# Reading a nanobody's interface with TnpB, change by change

One histidine stands out at this site, sitting on a helix with three residues of the starting nanobody's CDR3 gathered around it. It belongs to our target, the IS66 family insertion sequence element accessory protein TnpB from Treponema. However plausible they look, the structures and binding effects here are predictions, not measurements.

Target sequence: MKVNLEEARIYVRPGATDLRKGVSGLCSIIGNEMNLDALCGSAFLFCNKTHKLLKVIFWDKTGFWLAQKRLEKATWPWPMNEEAAREIKSEQLDMLLTGIDFWHAHQELHFKSAY

Starting nanobody: EVQLVESGGGVVQPGGSLRLSCAASGFTISTYDLYWYRQAAGIERELIASINVYGDIWYVKSVKGRFTISRDNSENTMYLQMNSLRAEDTGLYYCATLDRSGYSPDSPLHWGQGTLVTVSS

A model of the two together, with the target as the first chain:
Amino acid sequence: MKVNLEEARIYVRPGATDLRKGVSGLCSIIGNEMNLDALCGSAFLFCNKTHKLLKVIFWDKTGFWLAQKRLEKATWPWPMNEEAAREIKSEQLDMLLTGIDFWHAHQELHFKSAY
Amino acid sequence: EVQLVESGGGVVQPGGSLRLSCAASGFTISTYDLYWYRQAAGIERELIASINVYGDIWYVKSVKGRFTISRDNSENTMYLQMNSLRAEDTGLYYCATLDRSGYSPDSPLHWGQGTLVTVSS
Repeated sequence: MKVNLEEARIYVRPGATDLRKGVSGLCSIIGNEMNLDALCGSAFLFCNKTHKLLKVIFWDKTGFWLAQKRLEKATWPWPMNEEAAREIKSEQLDMLLTGIDFWHAHQELHFKSAY
Repeated sequence: EVQLVESGGGVVQPGGSLRLSCAASGFTISTYDLYWYRQAAGIERELIASINVYGDIWYVKSVKGRFTISRDNSENTMYLQMNSLRAEDTGLYYCATLDRSGYSPDSPLHWGQGTLVTVSS
């Protein structure tokens, strides 16, 4: 079976998540804290307090996939705001997984633009 | 004071090349993520390339394979090599930086003034 997240809706949970939780614990966060449906075929992303560990969970009609990656030297550029969930595009996921701060890169300009 | 100064813009024919520079003063770029944006007239500014403090690089699809971002920490300068230029690449090109050391979620990007690139026959 091939996993293709290019066409899936992708959600991140801003802030730190306790990633010692397994599949059922993360599904509880998705339902109760993010107000989303863990079984809808979307991918859900979480980062721990140190910002070194990223977990991805998704449902593929028959079961949950859980993937994780720990950074050795760097930290994930993770949003730390009060949103319960944030939907991102696949391009923003590519930026995140590359280590590029997609969140600040889309920040609105408060200075006059020189265009 | 913190400043970014772009240079290297100009008029070039389709298929041509330009190399943009972004020289930083008032800070050292070694602890900053670096970005290039472009803005065509009447359109929102778009991110086209980024390089982080660890050397990881990202490009938007429309420039991938044609543009190359780089940084030279010893010269305190970021570059954008633009090859195989097209008419749709015409616009004002901005560099921007984000401080990664001890940064808060509310910290703004620092912007340059822009350098104009015109691709026309």

Numbering is sequential along each chain, not Kabat or IMGT. Residues belong to the nanobody unless marked as the target's.

## Step 1: R100W

R100, in CDR3, grazes target T75, P77 and D101. Given R100W, the model expects much weaker binding. No reliable complex emerges, perhaps because a rigid indole cannot fit where flexible, positive arginine lies near an aspartate.

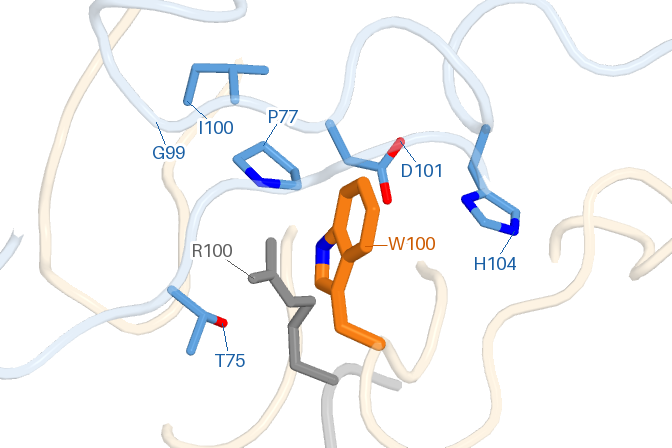
R100W overlaid on the earlier pose near target T75, P77 and D101, with the old side chain gray, the new orange and the target blue. In every panel, a dashed line is a polar contact in that particular model; only those that persist from model to model count as bonds in the text.

## Step 2: W58R

W58, in CDR2, lies against target E91, D94, M95 and I100 and hydrogen-bonds to that aspartate. With W58R, predicted binding weakens sharply, and the pose becomes uncertain. Two nearby acids make arginine tempting, but this largely helical patch probably needs the broad ring more than a countercharge.

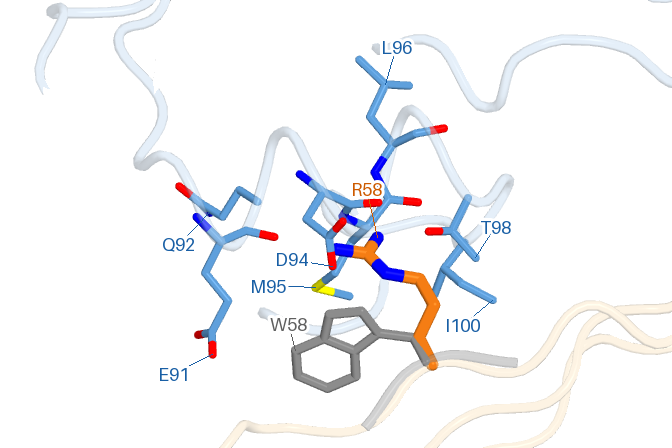
W58R overlaid near target E91, D94 and M95.

## Step 3: D106Y

Next is D106Y, at a CDR3 position that only brushes target Q107. The predicted call is better binding, so the change is kept. The tyrosine finds no lasting partner, leaving the gain unexplained by contacts.

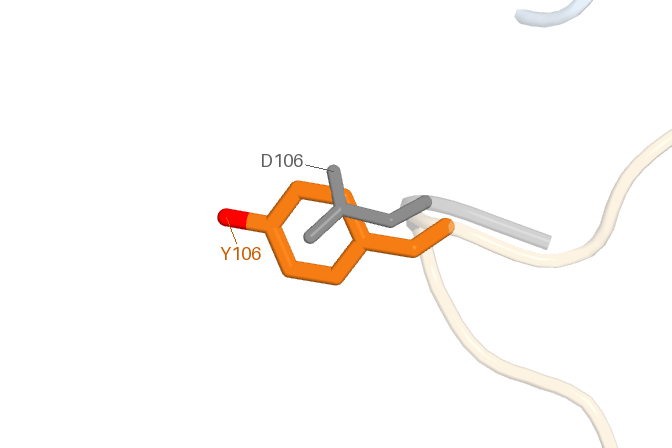
D106Y, with no target residue close enough to draw.

## Step 4: Y35F

Y35, in CDR1, now hydrogen-bonds to the backbone of target D101. Placed in the best design so far, Y35F leaves predicted binding about where it was and is not kept. Phenylalanine lightly touches target I100, D101 and A105, suggesting that the hydroxyl adds little.

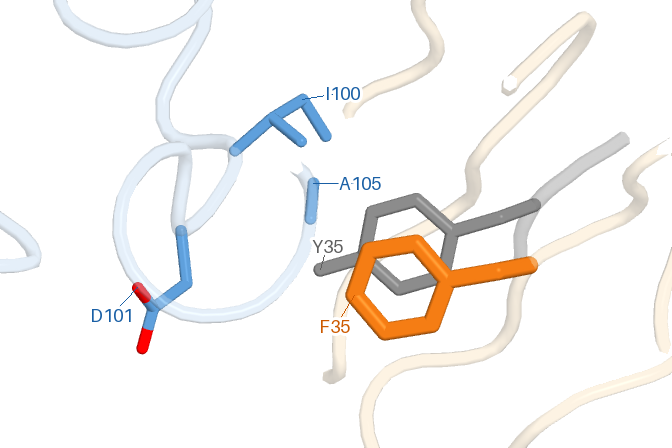
Y35F beside target I100, D101 and A105.

## Step 5: I57L

I57, in CDR2, just reaches target T98. Given I57L, expected binding is greatly diminished, with no dependable pose. So faint a contact hardly explains this, though isoleucine's branching near the backbone may help shape CDR2.

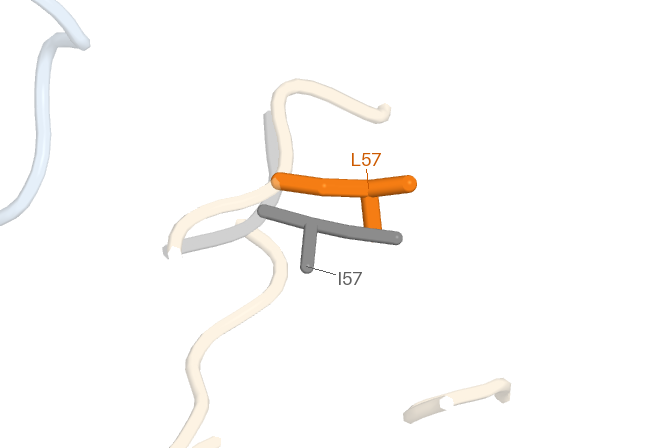
I57L, with no target residue close enough to draw.

## Step 6: Y54F/W58Y/P108D

In CDR2, Y54 rests on target A74 and W58 on target D94, M95 and I100, while CDR3's P108 has no steady partner. With all three changed, modelled binding falls steeply and the placement is unclear. Shrinking W58 is one suspect, but the effects cannot be separated.

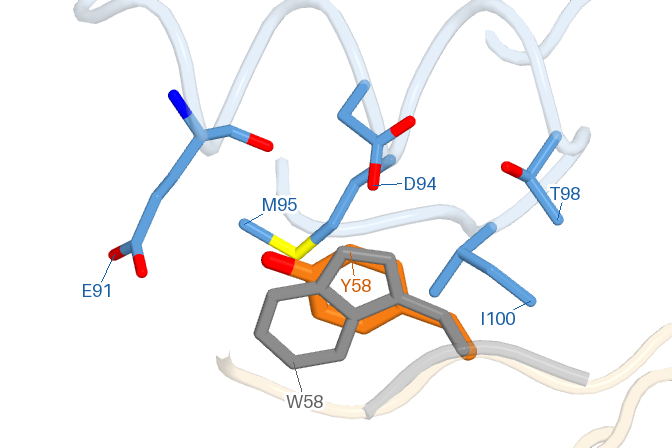
W58Y overlaid near target D94, M95 and I100.

## Step 7: N52Q

N52Q lengthens a CDR2 residue that hydrogen-bonds to the backbone of target G99 and leans on target I100. The prediction is far weaker binding, without a settled pose. The extra methylene probably pushes the amide past a backbone partner that has little freedom to follow.

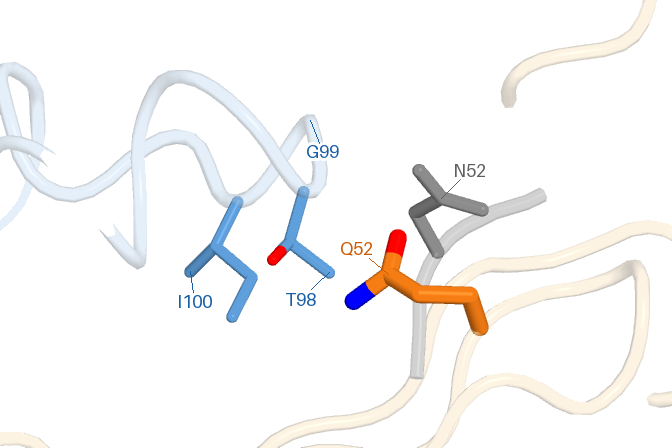
N52Q beside target T98, G99 and I100.

## Step 8: W58L

W58 still covers target D94, M95 and I100. In the best design so far, W58L shifts computed binding strongly for the worse, and no convincing complex forms. Together with W58R, this suggests that neither charge nor plain hydrophobicity replaces the indole's flat face and hydrogen-bonding NH.

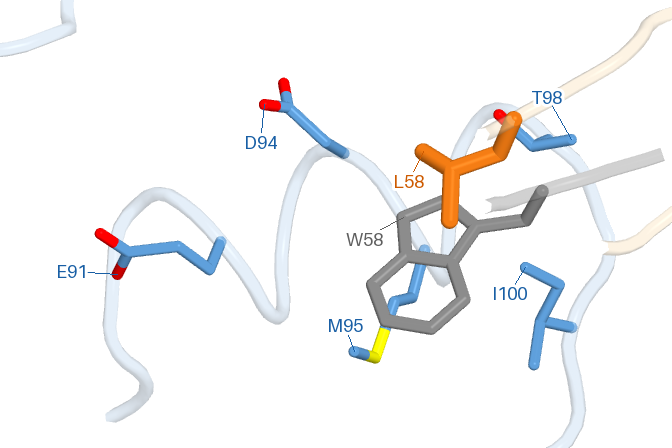
W58L beside target D94, M95 and I100.

## Step 9: L98Y/P105Y/P108Y

In CDR3, L98 sits against target D101 and H104, P105 skims target M80 and H104, and P108 has no regular contact. Given three tyrosines here, the model expects much poorer binding and cannot settle on a pose. Crowding or the loss of two loop-stiffening prolines could be responsible.

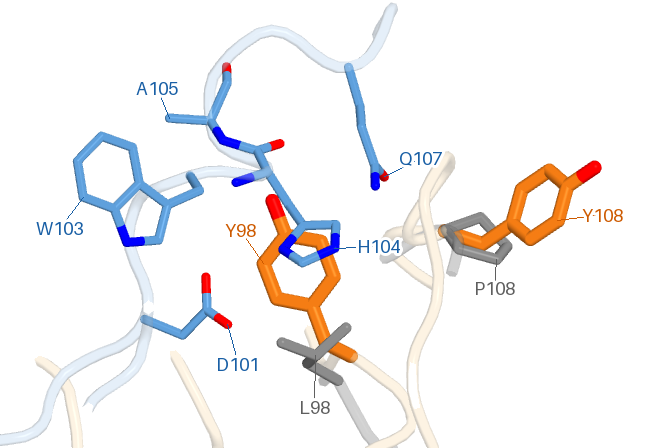
L98Y and P108Y overlaid near target D101, H104 and Q107.

## Step 10: P105I

P105 makes only glancing contact with target M80 and H104. With P105I, predicted binding improves, and the change joins D106Y. Isoleucine presses against target P79 and M80, a hydrophobic fit that may explain the gain, and its backbone hydrogen-bonds to target H104. L109 replaces Y103 against that histidine.

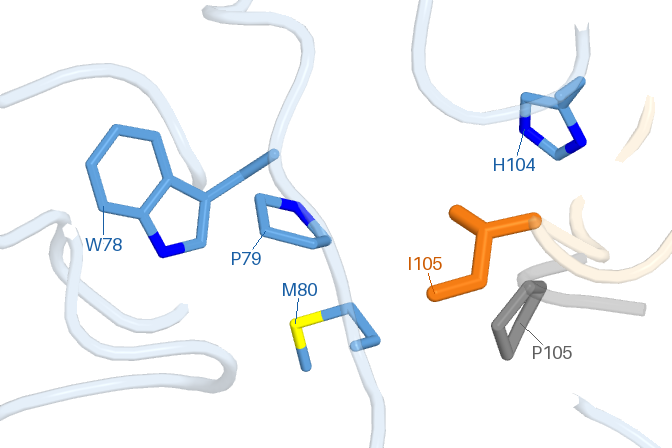
P105I beside target P79, M80 and H104.

## Step 11: Y35F/G102D/I105P

Y35 bonds to the backbone of target D101, CDR3's G102 has no steady contact, and I105 lies on target P79 and M80. The predicted call on Y35F/G102D/I105P is much stronger binding, and all three carry forward.

F35 rests on target A105. The restored P105 meets target M80 and N81, with a backbone hydrogen bond to target W103. Y106 now hydrogen-bonds to target E82 and lies against target H110, and framework L47 meets target M95. Meanwhile, W58 loses target I100 and L109 loses target A105.

This design differs from the step 4 variant only by G102D, which points to the aspartate, at least in this background. It has no steady target contact itself, so it may work by shaping CDR3.

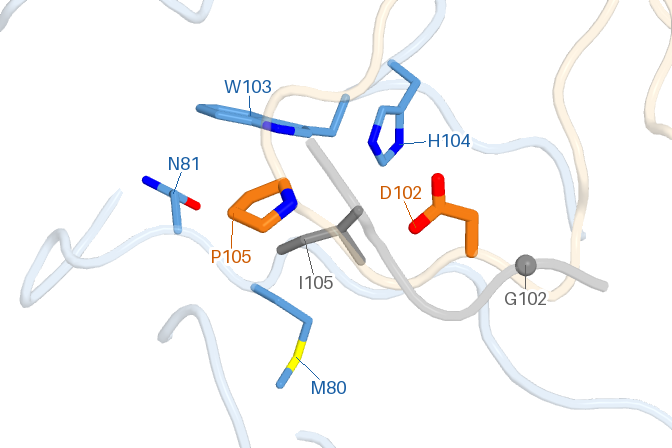
I105P and G102D, with the old binder laid onto the new pose near target M80, N81 and W103.

## Step 12: F35T/S50T/D56G

F35 contacts target A105, while CDR2's S50 and D56 contact target I100 and T98 respectively. Put into the best design so far, these changes lower predicted binding severely and leave no trustworthy pose. Lost packing at 35 or 56, or crowding at 50, could each contribute.

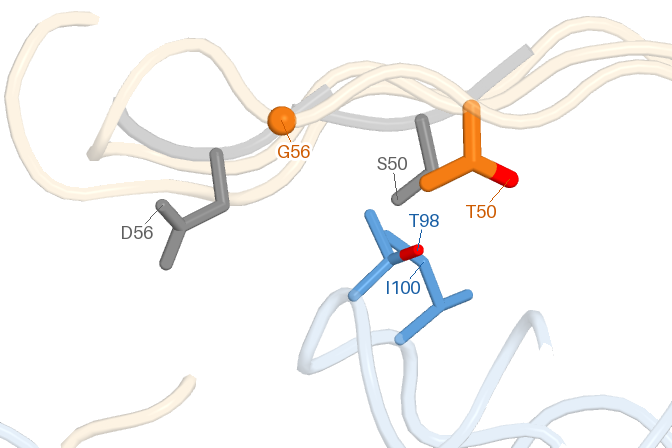
D56G and S50T beside target T98 and I100.

## Step 13: W58Y/S104T/P105I

W58 covers target E91, D94 and M95. In CDR3, the S104 backbone bonds to target H104, and P105 meets target M80 and N81. Given this trio of changes, expected binding is far weaker.

Y58 hydrogen-bonds to target E91 instead of target D94, T104 disengages, and I105 makes a backbone bond to target H104. Y106 loses target E82, and L109 loses target H104. No single change can be blamed, but a previously helpful one like P105I evidently guarantees nothing in new company.

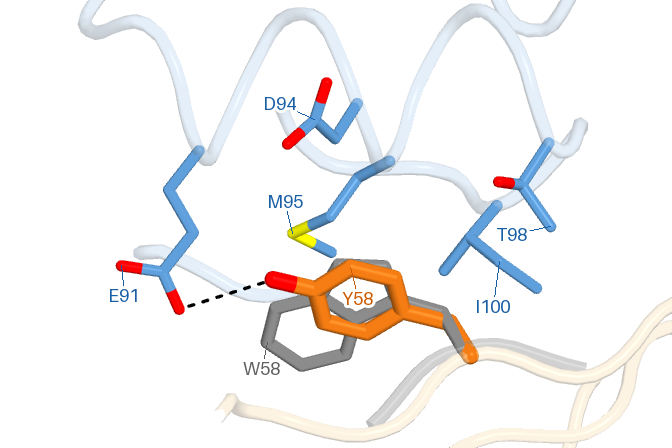
W58Y beside target E91, D94 and M95.

## Step 14: L98R

L98 nestles against target D101 and H104. With L98R, computed binding drops sharply, and the pose is unresolved. A salt bridge to the aspartate looks possible on paper, but the space probably suits a compact, nonpolar side chain.

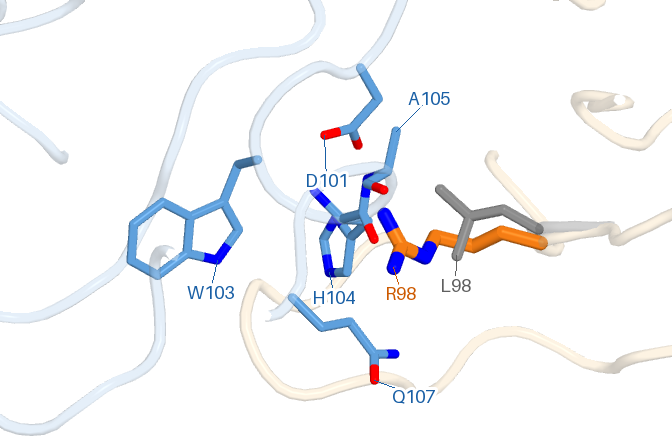
L98R overlaid near target D101 and H104.

## Step 15: Y103S

Y103S removes a CDR3 ring that now leans on target H51. The prediction is reduced binding. Serine keeps no steady contact, presumably being too short, and Y106 also slips off target H110.

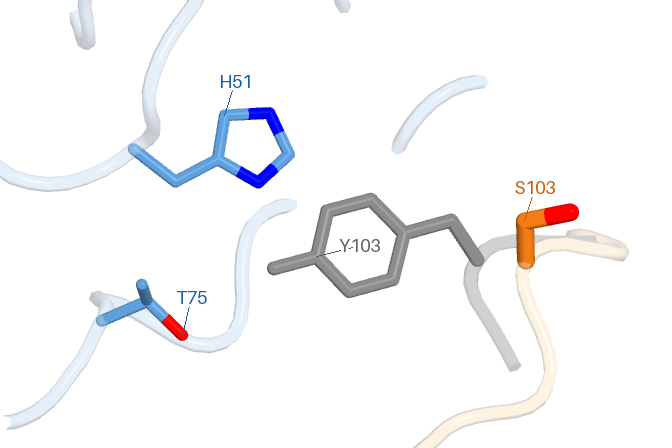
Y103S beside target H51 and T75.

## Step 16: S50M/W58Y/L109H

S50 touches target I100, W58 spans target E91, D94 and M95, and CDR3's L109 meets target H104. Changing all three in the best design so far is predicted to be very unfavorable. No clear pose remains to show whether added bulk, a smaller ring or new polarity is the cause.

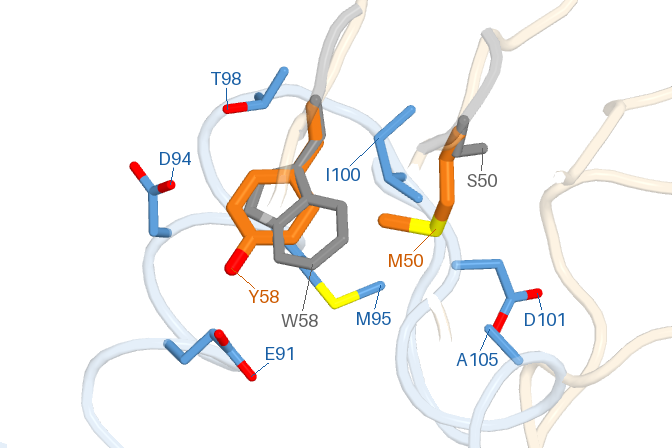
W58Y and S50M overlaid near target D94, M95 and I100.

## Step 17: S107V

S107, in CDR3, brushes target H104 and Q107. Given S107V, the model expects greatly diminished binding. Valine grazes target H104 and E108, while W58 regains target I100 and L109 regains target A105. However, F35 and framework Y37 both lose target A105, and L47 loses target M95. A branched side chain here may shift how the whole nanobody sits.

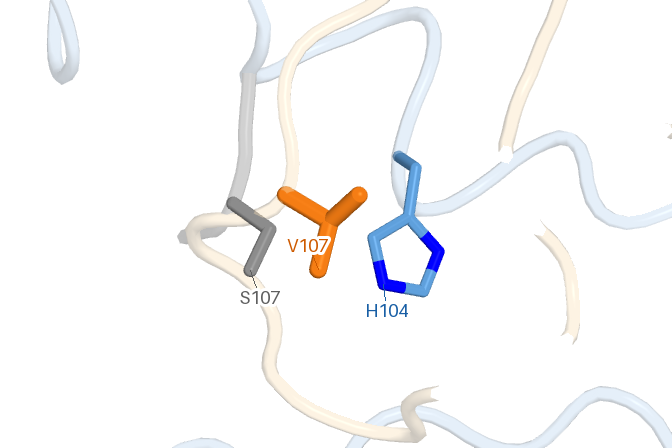
S107V beside target H104.

## Step 18: R100F/P108T/L109F

R100 now hydrogen-bonds to the backbone of target T75, P108 skims target Q107, and L109 rests on target H104. With these changes, predicted binding weakens greatly and no firm pose is found. Phenylalanine cannot make arginine's hydrogen bond, though the other two changes may matter as much.

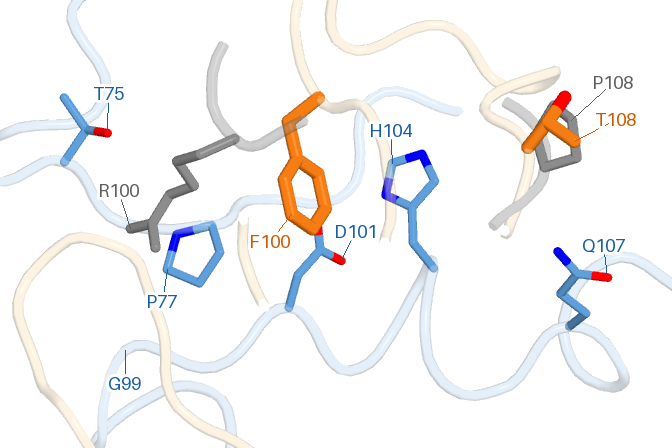
R100F and P108T overlaid near target T75, D101 and Q107.

## Step 19: S104Q

S104Q alters a residue whose backbone bonds to target H104. The predicted call is weaker binding. That bond survives and W58 regains target I100, but P105 loses target N81 and L109 loses target H104. The longer side chain may disturb the loop around it.

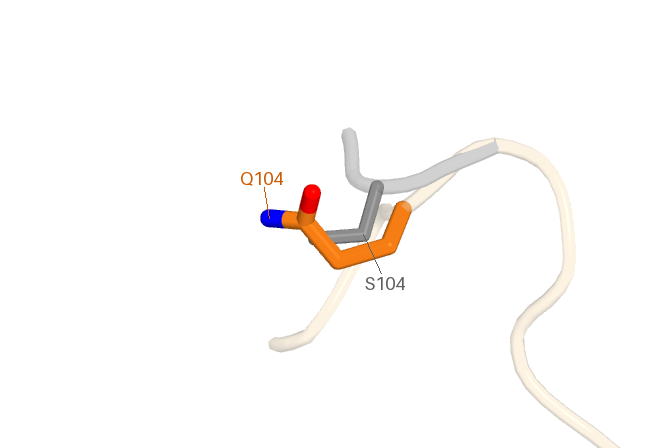
S104Q, with no target residue close enough to draw.

## What this target wants

The best design overall comes from step 11. It carries Y35F/G102D/D106Y and is predicted to bind far better than the start, with a confidently modelled interface.

Final nanobody: EVQLVESGGGVVQPGGSLRLSCAASGFTISTYDLFWYRQAAGIERELIASINVYGDIWYVKSVKGRFTISRDNSENTMYLQMNSLRAEDTGLYYCATLDRSDYSPYSPLHWGQGTLVTVSS

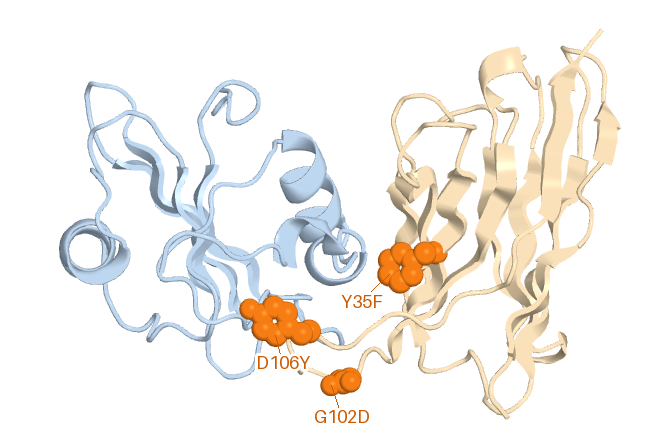
The final complex, with the target pale blue, the binder pale orange and side chains that differ from the start as orange spheres.

In CDR2, the predictions favor tryptophan at 58 against target E91, D94 and M95, a short amide at 52 for the backbone of target G99, and isoleucine at 57. Nearby, a ring at 35, which needs no hydroxyl, and framework Y37 hold target A105.

In CDR3, they favor leucines at 98 and 109 around target H104, arginine at 100 for the backbone of target T75, and a ring at 103 for target H51. Proline at 105 meets target M80, as isoleucine does in an earlier background, and tyrosine at 106 reaches target E82, W103 and H110. Aspartate at 102 and small serines at 104 and 107 probably support the loop's shape.

The predictions argue against adding arginine just because an acid is near, putting aromatics at 100, or assuming that a conservative swap is harmless. The modelled gains trace to CDR3, while every variant that alters CDR2 fares much worse.